Mutant by Mutant on an Anti-Sigma Factor Antagonist

The surface this binder covers is a mixed one. Target helices supply greasy side chains side by side with several positively charged ones, and nearby target loops add a few negative charges. The target is an anti-sigma factor antagonist from Nocardiopsis, possibly one domain of it. Proteins of this family bind anti-sigma factors and so help release sigma factors for transcription.

The binder is a small protein of 73 residues. Everything below is calculated, not measured: computer models supply the complexes, and each outcome is a judgment of the modelled interface. Whether any of these designs binds in reality is unknown.

Each mutant carries two replacements and is compared with the best design so far. If it is predicted to do better, both replacements are kept; otherwise both are dropped. At the outset the best design so far is the starting design, whose placement on the target the models cannot settle.

Target sequence: MPDLTIASALHQSGLVLILDGEIDMATEAHFQDATTGALTTQPFGRVVLDCTDLRFIDSSGLRVLIRAHKFAKEQRALLVIAAAPPRVLQTLRITSLDTRIPVFGSVSQALAAPQTA
Starting binder sequence: SFFNAFLKRNPRMIAALFEELRDLSEEELEEEEEASEAERERLRKKLRKKFKELYDLQAEEYLERMKERERRQ

This is the structural model for those sequences.
């Protein structure tokens, strides 16, 4: 069965999408809908991907991240990644997405980061 | 087996990712206005190396996911 649960929590300094499970071909549409929806509601805002419980992301999920990054720029919004486990972080580093999307060690750090244009 | 299906299907999925990464990287180079053919070739070589690196990592992770599923059954 596909295994991805996405919850959202609205904070004063941004919207947190809490990712629990695996992002692959079976779940990438769910991930894309959630990121697009969050960014649509956050023009000039902040969307934090909480990856604490994200166990896996494959190439289909990484393509969603590329699209979300581009859409965030169109929205003048800040899209960031927080608390990525080592394997997810390694994948972001191999693809150099970590140089395009800010990555923080914790959700608290991501919510506190300055929003530079 | 699942691993053999991974090997056949995932090169195409990873290739699609790297086409998008290449397009994004080339856009960044064009913004510099001085991108040479040598710079574009270095980018292509870098991306080919990253392709193999990602493929190996994802094959490893796929095997671990299959082992985890077997332990739970």

Q: Claim: the mutant with A16V (binder helix 2) and K50E (binder helix 3) and the best design so far are predicted to bind the target about equally. True or false?

A: True, about equally by prediction, so both replacements are dropped. A16V adds a little greasy bulk, and K50E turns a positive charge negative. Neither the old nor the new design has a trustworthy placement, so there are no contacts to explain the tie.

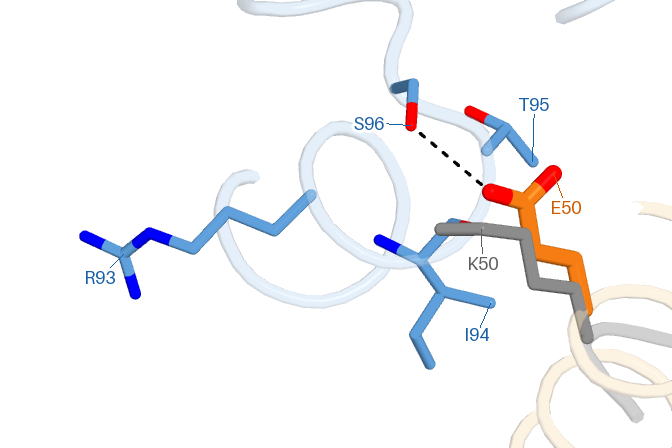
Close-up of K50E with the target's R93, I94, T95 and S96; the old side chain is gray, the new one orange and the target's residues blue. Dashes in these pictures mark polar contacts in a single prediction; the text follows the consensus of the predictions, so the two can differ.

Q: What is the predicted verdict on E28L, in binder helix 2, together with Q58N, in binder helix 3?

A: Detrimental: predicted binding is worse, and the best design so far stays. E28L trades a negative charge for a greasy side chain, while Q58N shortens a polar one. The placement remains unsettled before and after, so the contacts cannot say which replacement hurts, or why.

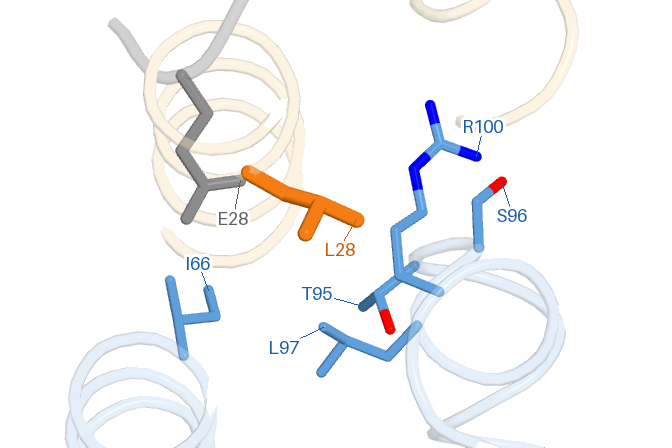
Close-up of E28L, with the old binder laid onto the new pose, beside the target's I66, T95, S96, L97 and R100.

Q: Do S25L, in binder helix 2, and L57F, in binder helix 3, compromise the predicted recognition of the target?

A: No, predicted recognition improves, and both replacements are carried forward. The model now gives a usable placement. In it, the binder's L25 lies against the target's R100, and the binder's F57 covers the target's R87, Q90, T91 and I94. With no earlier contacts to compare, the cause stays open, but a likely contribution is the extra nonpolar surface that both new side chains bring. The two arrive together, so neither can claim the credit.

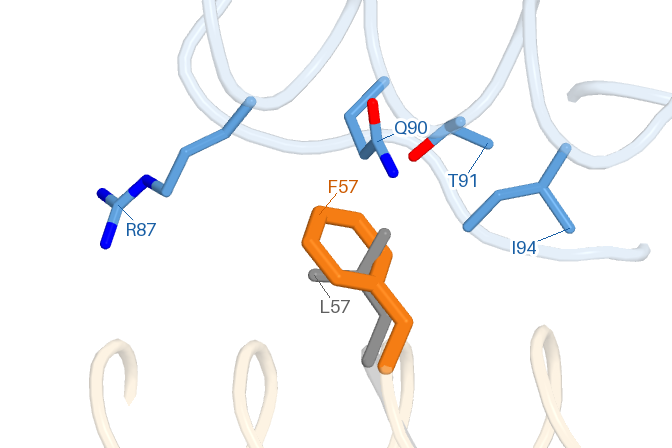
Close-up of L57F with the target's R87, Q90, T91 and I94.

Q: Should the mutant with L21F (binder helix 2) and L54V (binder helix 3) be considered a predicted gain of binding?

A: No, it is predicted to lose binding, and by a wide margin; both replacements are dropped. In the best design so far, the binder's L21 rests on the target's I66, T95 and L97, and the binder's L54 on the target's I94 and T95. In the mutant the placement is no longer reliable, so no new contacts can be read. Valine is smaller than leucine, which may leave the spot at 54 underfilled; what F21 contributes cannot be separated out.

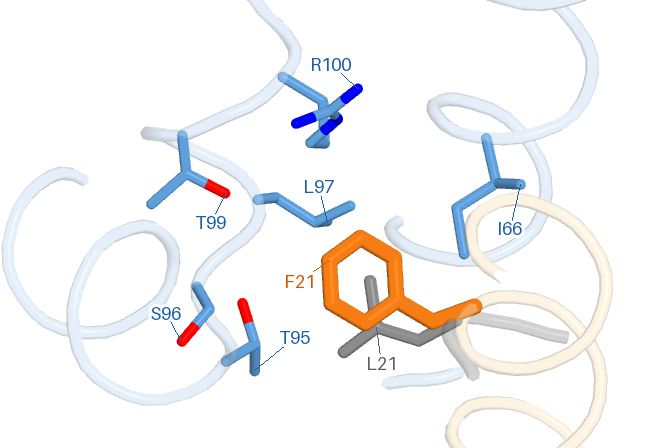
Close-up of L21F with the target's I66, T95, S96, L97, T99 and R100.

Q: Claim: the mutant with E33G, in a binder loop, and E53K, in binder helix 3, is predicted to bind the target about as well as the best design so far. True or false?

A: False; the mutant is predicted to bind better, and both replacements are carried forward. The contacts do not explain this. Position 33 has no lasting contact with the target before or after. The binder's E53 sits against the target's I94, whereas K53 only grazes it, and the binder's L21 loses its contact with the target's L97. The gain is best left unexplained.

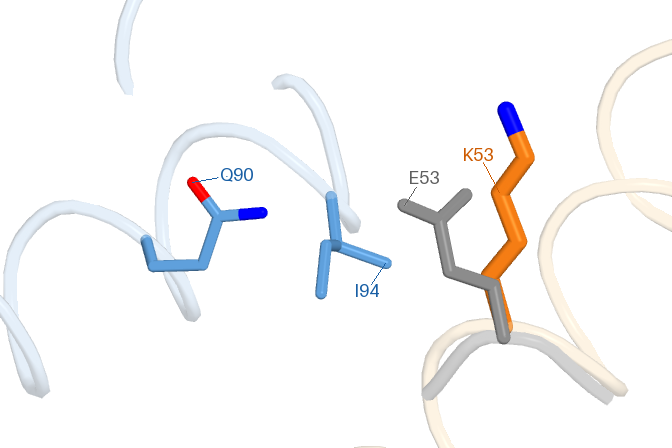
Close-up of E53K with the target's Q90 and I94.

Q: What is the predicted verdict on L24A and L25E, neighbors in binder helix 2?

A: Detrimental: predicted binding is worse, and L24 and L25 stay. The binder's L24 covers the target's I66, H69 and K70; A24 loses all three and just brushes the target's R100. The binder's L25 lies on R100, and E25 replaces that with a salt bridge to the same residue. Elsewhere, the binder's L21 leaves the target's T95, and K50 loses its hydrogen bond to the backbone of the target's I94. The likeliest reason is the greasy surface lost at 24, which the new salt bridge does not appear to repay.

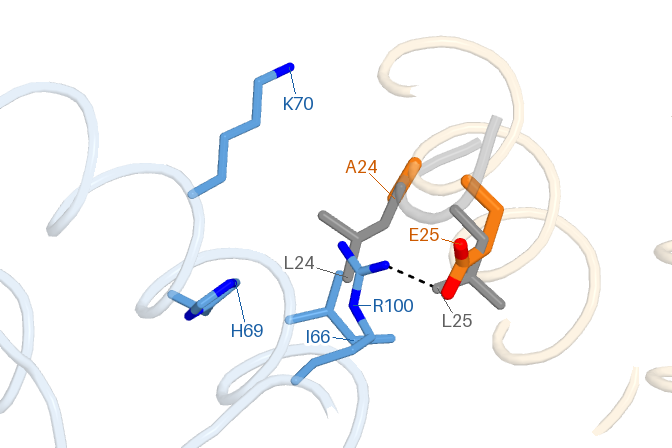
Close-up of L24A and L25E with the target's I66, H69, K70 and R100.

Q: Do E27D, in binder helix 2, and K50Q, in binder helix 3, compromise the predicted recognition of the target?

A: No, predicted recognition is essentially unaffected, and neither replacement is kept. The binder's E27 forms a salt bridge with the target's K70; D27, one carbon shorter, has no lasting contact. The binder's K50 makes a hydrogen bond to the backbone of the target's I94; Q50 keeps it and adds one to the target's S96. The gain at 50 may offset the loss at 27.

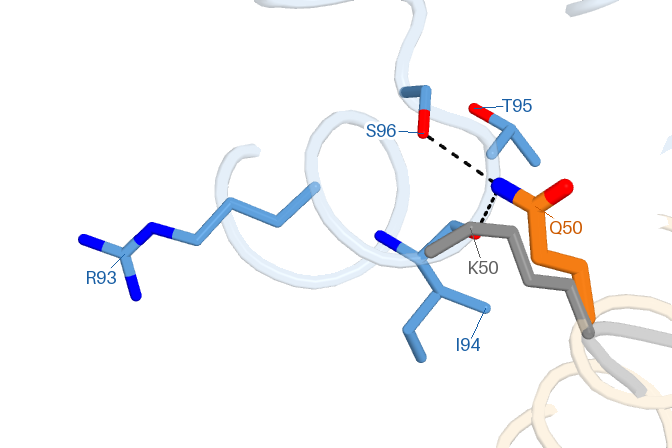
Close-up of K50Q with the target's R93, I94, T95 and S96.

Q: Should the mutant with M13Q and L24I, both in binder helix 2, be considered a predicted gain of binding?

A: No, it is predicted to bind worse, and both replacements are dropped. Q13 keeps M13's contact with the target's M25 and gains a hydrogen bond to the target's S59. I24 still covers the target's I66 and K70 but loses H69, and the binder's L21 loses the target's T95. Isoleucine is as greasy as leucine but differently shaped, so it may fill this spot less well, though M13Q could share the blame.

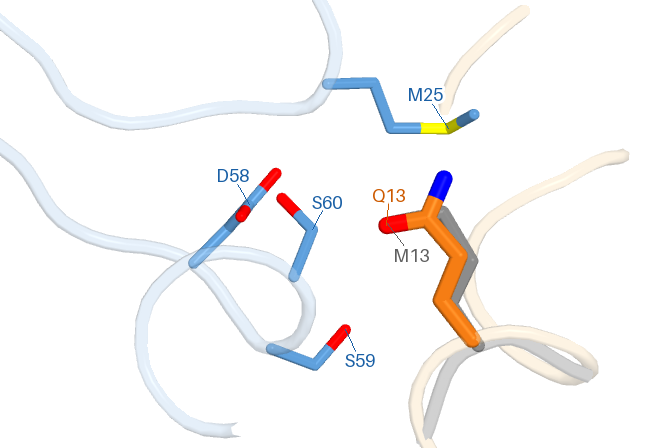
Close-up of M13Q with the target's M25, D58, S59 and S60.

Q: Claim: the mutant with L17N (binder helix 2) and K50R (binder helix 3) and the best design so far are predicted to bind the target about equally. True or false?

A: False; the mutant is predicted to bind far worse, and the best design so far stays. The binder's L17 lies against the target's S59, L62 and R63; N17 keeps only a hydrogen bond to R63. R50 makes more hydrogen bonds than K50, to the backbone of the target's R93 and I94 and to S96. The whole binder also shifts: F18 reaches S59 and L21 reaches L62 and R63, but A16 loses R63, L21 loses T95 and L24 loses H69. A polar side chain where a greasy one sat is the likely problem, though the pairing leaves some doubt.

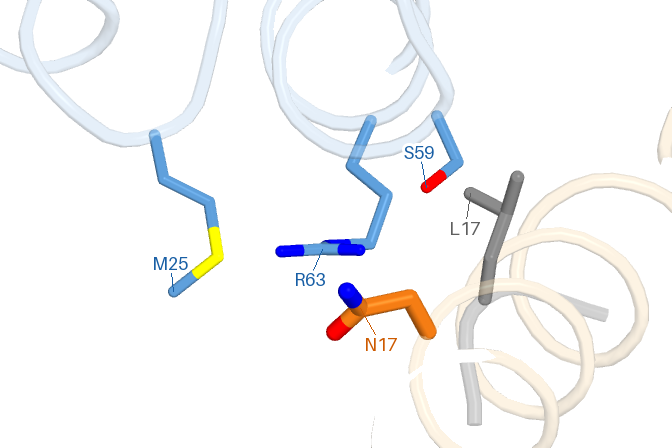
Close-up of L17N, with the old binder laid onto the new pose, beside the target's M25, S59 and R63.

Q: What is the predicted verdict on I14L, in binder helix 2, together with E68N, in binder helix 3?

A: Neutral: predicted binding is about the same, and neither replacement is kept. At 14, isoleucine and leucine alike only skim the target's S59. The binder's E68 has a salt bridge with the target's R87, which the uncharged N68 cannot form. Meanwhile, the binder's L21 gains the target's L97, and E28 gains a hydrogen bond to the target's H69 and a salt bridge with K73. These gains may balance the lost one.

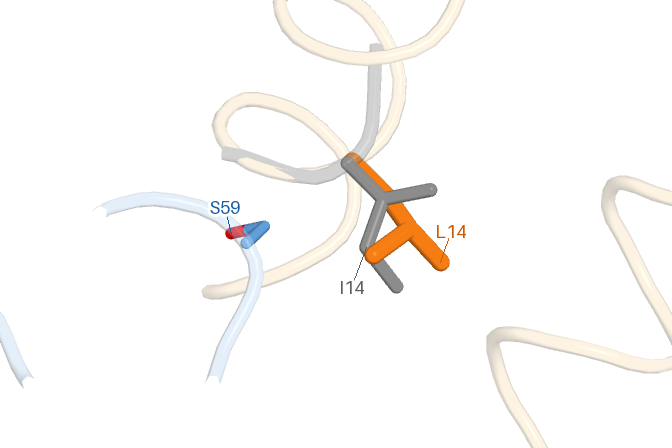
Close-up of I14L with the target's S59.

Q: Do L21Y, in binder helix 2, and E61Q, in binder helix 3, compromise the predicted recognition of the target?

A: No, predicted recognition improves, and both replacements are carried forward. The binder's L21 touches the target's I66 and T95. Y21 keeps both, adds L97 and R100, and makes hydrogen bonds to R100 and to the backbone of T95 and S96. The binder's E61 gives up its contact and salt bridge with the target's R87; Q61 stays on F56 and gains a hydrogen bond to T91. K50 loses its hydrogen bond to the backbone of I94. Tyrosine's mix of aromatic ring and polar hydroxyl plausibly suits this mixed spot, but no mutant tests it alone.

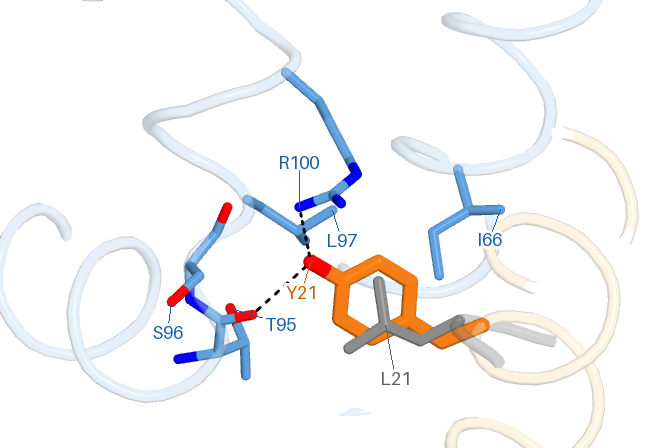
Close-up of L21Y with the target's I66, T95, S96, L97 and R100.

Q: Should the mutant with L17E and E31Y, both in binder helix 2, be considered a predicted gain of binding?

A: No, it is predicted to lose binding heavily, and both replacements are dropped. E17 holds on to the target's S59, now with a hydrogen bond, but gives up L62 and R63. The binder's E31 only grazes the target's K73, and Y31 has no lasting contact. The binder's A16 also loses R63. New contacts from the binder's E28 to H69 and K73, and from Q61 to R87, do not rescue the mutant. A charged side chain is probably a poor stand-in for leucine beside L62.

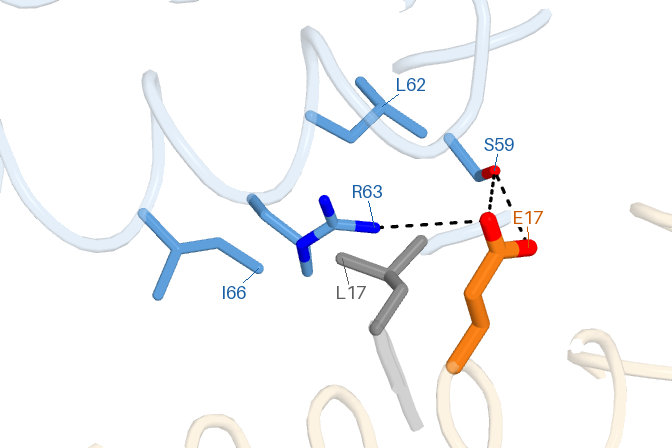
Close-up of L17E with the target's S59, L62, R63 and I66.

Q: Claim: the mutant with I14S and E28Q, both in binder helix 2, is predicted to bind the target about as well as the best design so far. True or false?

A: False; the mutant is predicted to bind far worse, and I14 and E28 stay. S14 loses even the faint touch that I14 has on the target's S59. The binder's E28 forms a salt bridge with the target's R100; Q28 still packs against R100 and hydrogen-bonds to it, but without the charge. The binder's Y21 loses its packing on R100, while M13 gains the target's S60. Losing a negative charge opposite an arginine is one plausible cause; I14S may be another.

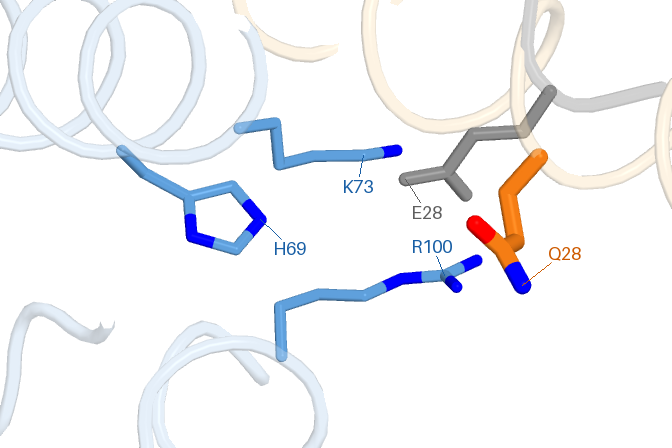
Close-up of E28Q with the target's H69, K73 and R100.

Q: What is the predicted verdict on Y21R, in binder helix 2, together with Q58Y, in binder helix 3?

A: Detrimental, and severely so by prediction; both replacements are dropped. The binder's Y21 contacts the target's I66, T95, L97 and R100, with hydrogen bonds to R100 and to the backbone of T95 and S96. The binder's Q58 lies on the target's D58 and hydrogen-bonds to the backbone of I57. The mutant has no dependable placement, so what replaces these contacts is unknown. R21 would bring a positive charge toward the target's R100, a likely source of repulsion, but Q58Y cannot be cleared.

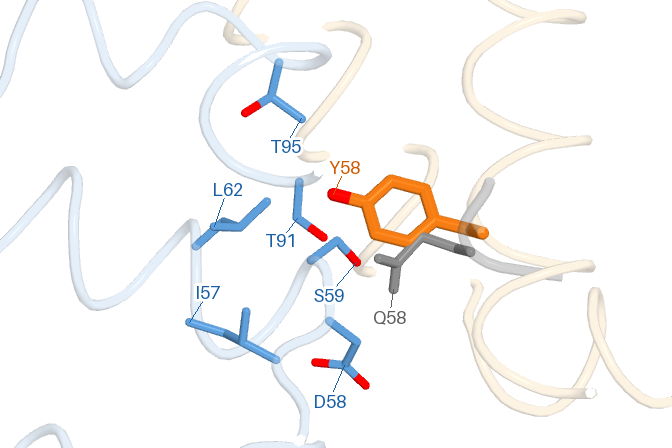
Close-up of Q58Y with the target's I57, D58, S59, L62, T91 and T95.

Q: Do L54F and Y62R, both in binder helix 3, compromise the predicted recognition of the target?

A: No, predicted recognition is about the same, and neither replacement is kept. The binder's L54 covers the target's L62 and T95; F54 keeps both and adds S59 and I94. The binder's Y62 just touches the target's F56, while R62 moves to D58 and forms a salt bridge. The binder's Q58 swaps its hydrogen bond from the backbone of I57 to that of S59, and Q61 gains one to R87. Phenylalanine is large and greasy, so it can probably stand in for leucine here, yet the added contacts bring no predicted gain.

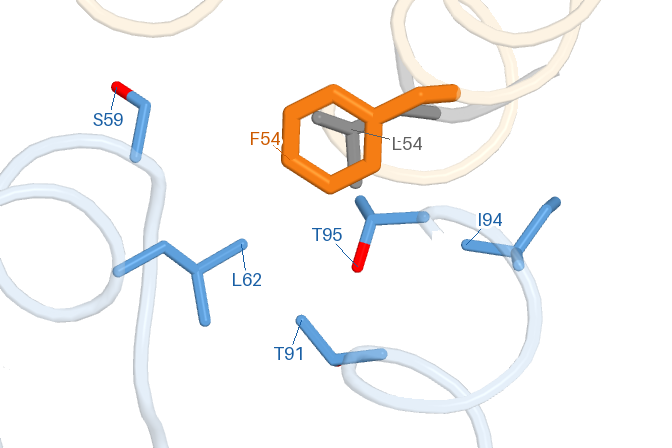
Close-up of L54F with the target's S59, L62, T91, I94 and T95.

Q: Should the mutant with L54A and E68D, both in binder helix 3, be considered a predicted gain of binding?

A: No, it is predicted to bind far worse, and both replacements are dropped. A54 loses the target's L62 and only skims I94 and T95. D68 loses E68's salt bridge with the target's R87. The binder's Y21 also loses its packing on T95 and its hydrogen bond to that residue's backbone, while E28 gains a salt bridge with K73. The small alanine probably leaves too little greasy surface, a reading helped by the earlier mutant that lost the same R87 salt bridge at no predicted cost.

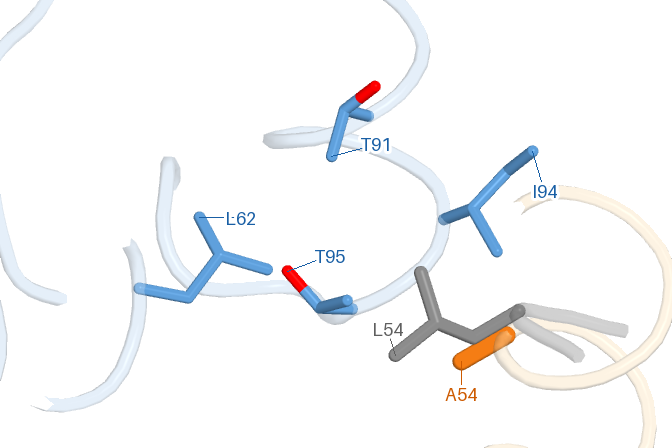
Close-up of L54A with the target's L62, T91, I94 and T95.

Q: Claim: the mutant with A16P (binder helix 2) and Q58E (binder helix 3) and the best design so far are predicted to bind the target about equally. True or false?

A: False; the mutant is predicted to bind better, and both replacements are carried forward. P16 rests on the target's R63, just as A16 does. E58 stays against the target's D58, an awkward meeting of two negative charges, but gains hydrogen bonds to S59 and to its backbone in place of the one to the backbone of I57. The binder's F57 gains R87, while Y21 loses its hydrogen bond to the backbone of S96 and R65 loses its packing on E22. The bonds to S59 may outweigh the repulsion, though A16P could matter as much.

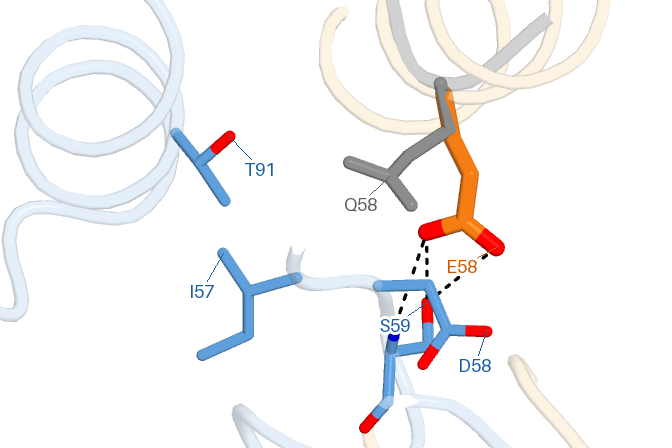
Close-up of Q58E with the target's I57, D58, S59 and T91.

This last mutant is the best design overall, and it is predicted to bind far better than the starting design. It carries A16P, L21Y, S25L, E33G, E53K, L57F, Q58E and E61Q.

Final binder sequence: SFFNAFLKRNPRMIAPLFEEYRDLLEEELEEEGEASEAERERLRKKLRKKFKKLYDFEAEQYLERMKERERRQ

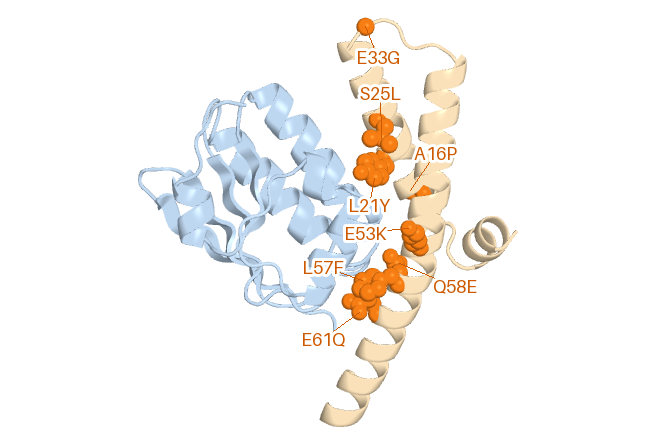
The whole final complex, with the target pale blue, the binder pale orange and the side chains that differ from the start shown as orange spheres.

What does this target want from a binder? The predictions favor a greasy strip along binder helix 2, facing the target's L62, I66 and their neighbors. Position 17 looks best as leucine: both polar versions, asparagine and glutamate, fall far behind, each with a different partner. Position 24 also favors leucine, since alanine and isoleucine both come with losses. Position 21 favors tyrosine, which combines greasy contact with hydrogen bonds; arginine and phenylalanine appear only in mutants that fail badly, each beside a second replacement.

On binder helix 3, position 54 favors a large greasy side chain. Leucine and phenylalanine hold up, while valine and alanine do not. F57, over the target's R87, Q90, T91 and I94, belongs to the first mutant with a usable placement, though S25L arrives with it. At 58, glutamate's bonds to S59 appear in the best design, but its partner A16P keeps the credit uncertain.

Around this core, opposite charges suit the target's rim. In the final model, the binder's E20 pairs with the target's R63 and R67, E28 with R100, E64 with R87, and R65 with E22 and D24. Only E28 among these is tested, and both mutants that remove its charge do worse, each with a second change. Not every salt bridge seems essential: those of E27 and E68 can each vanish from a mutant that holds level.

The predictions therefore advise against polar side chains at 17, small ones at 54, and a positive charge at 21 near R100. They also caution against counting contacts as if each were a gain: E33G with E53K improves the prediction while adding none, and L54F with Y62R adds several without improving it.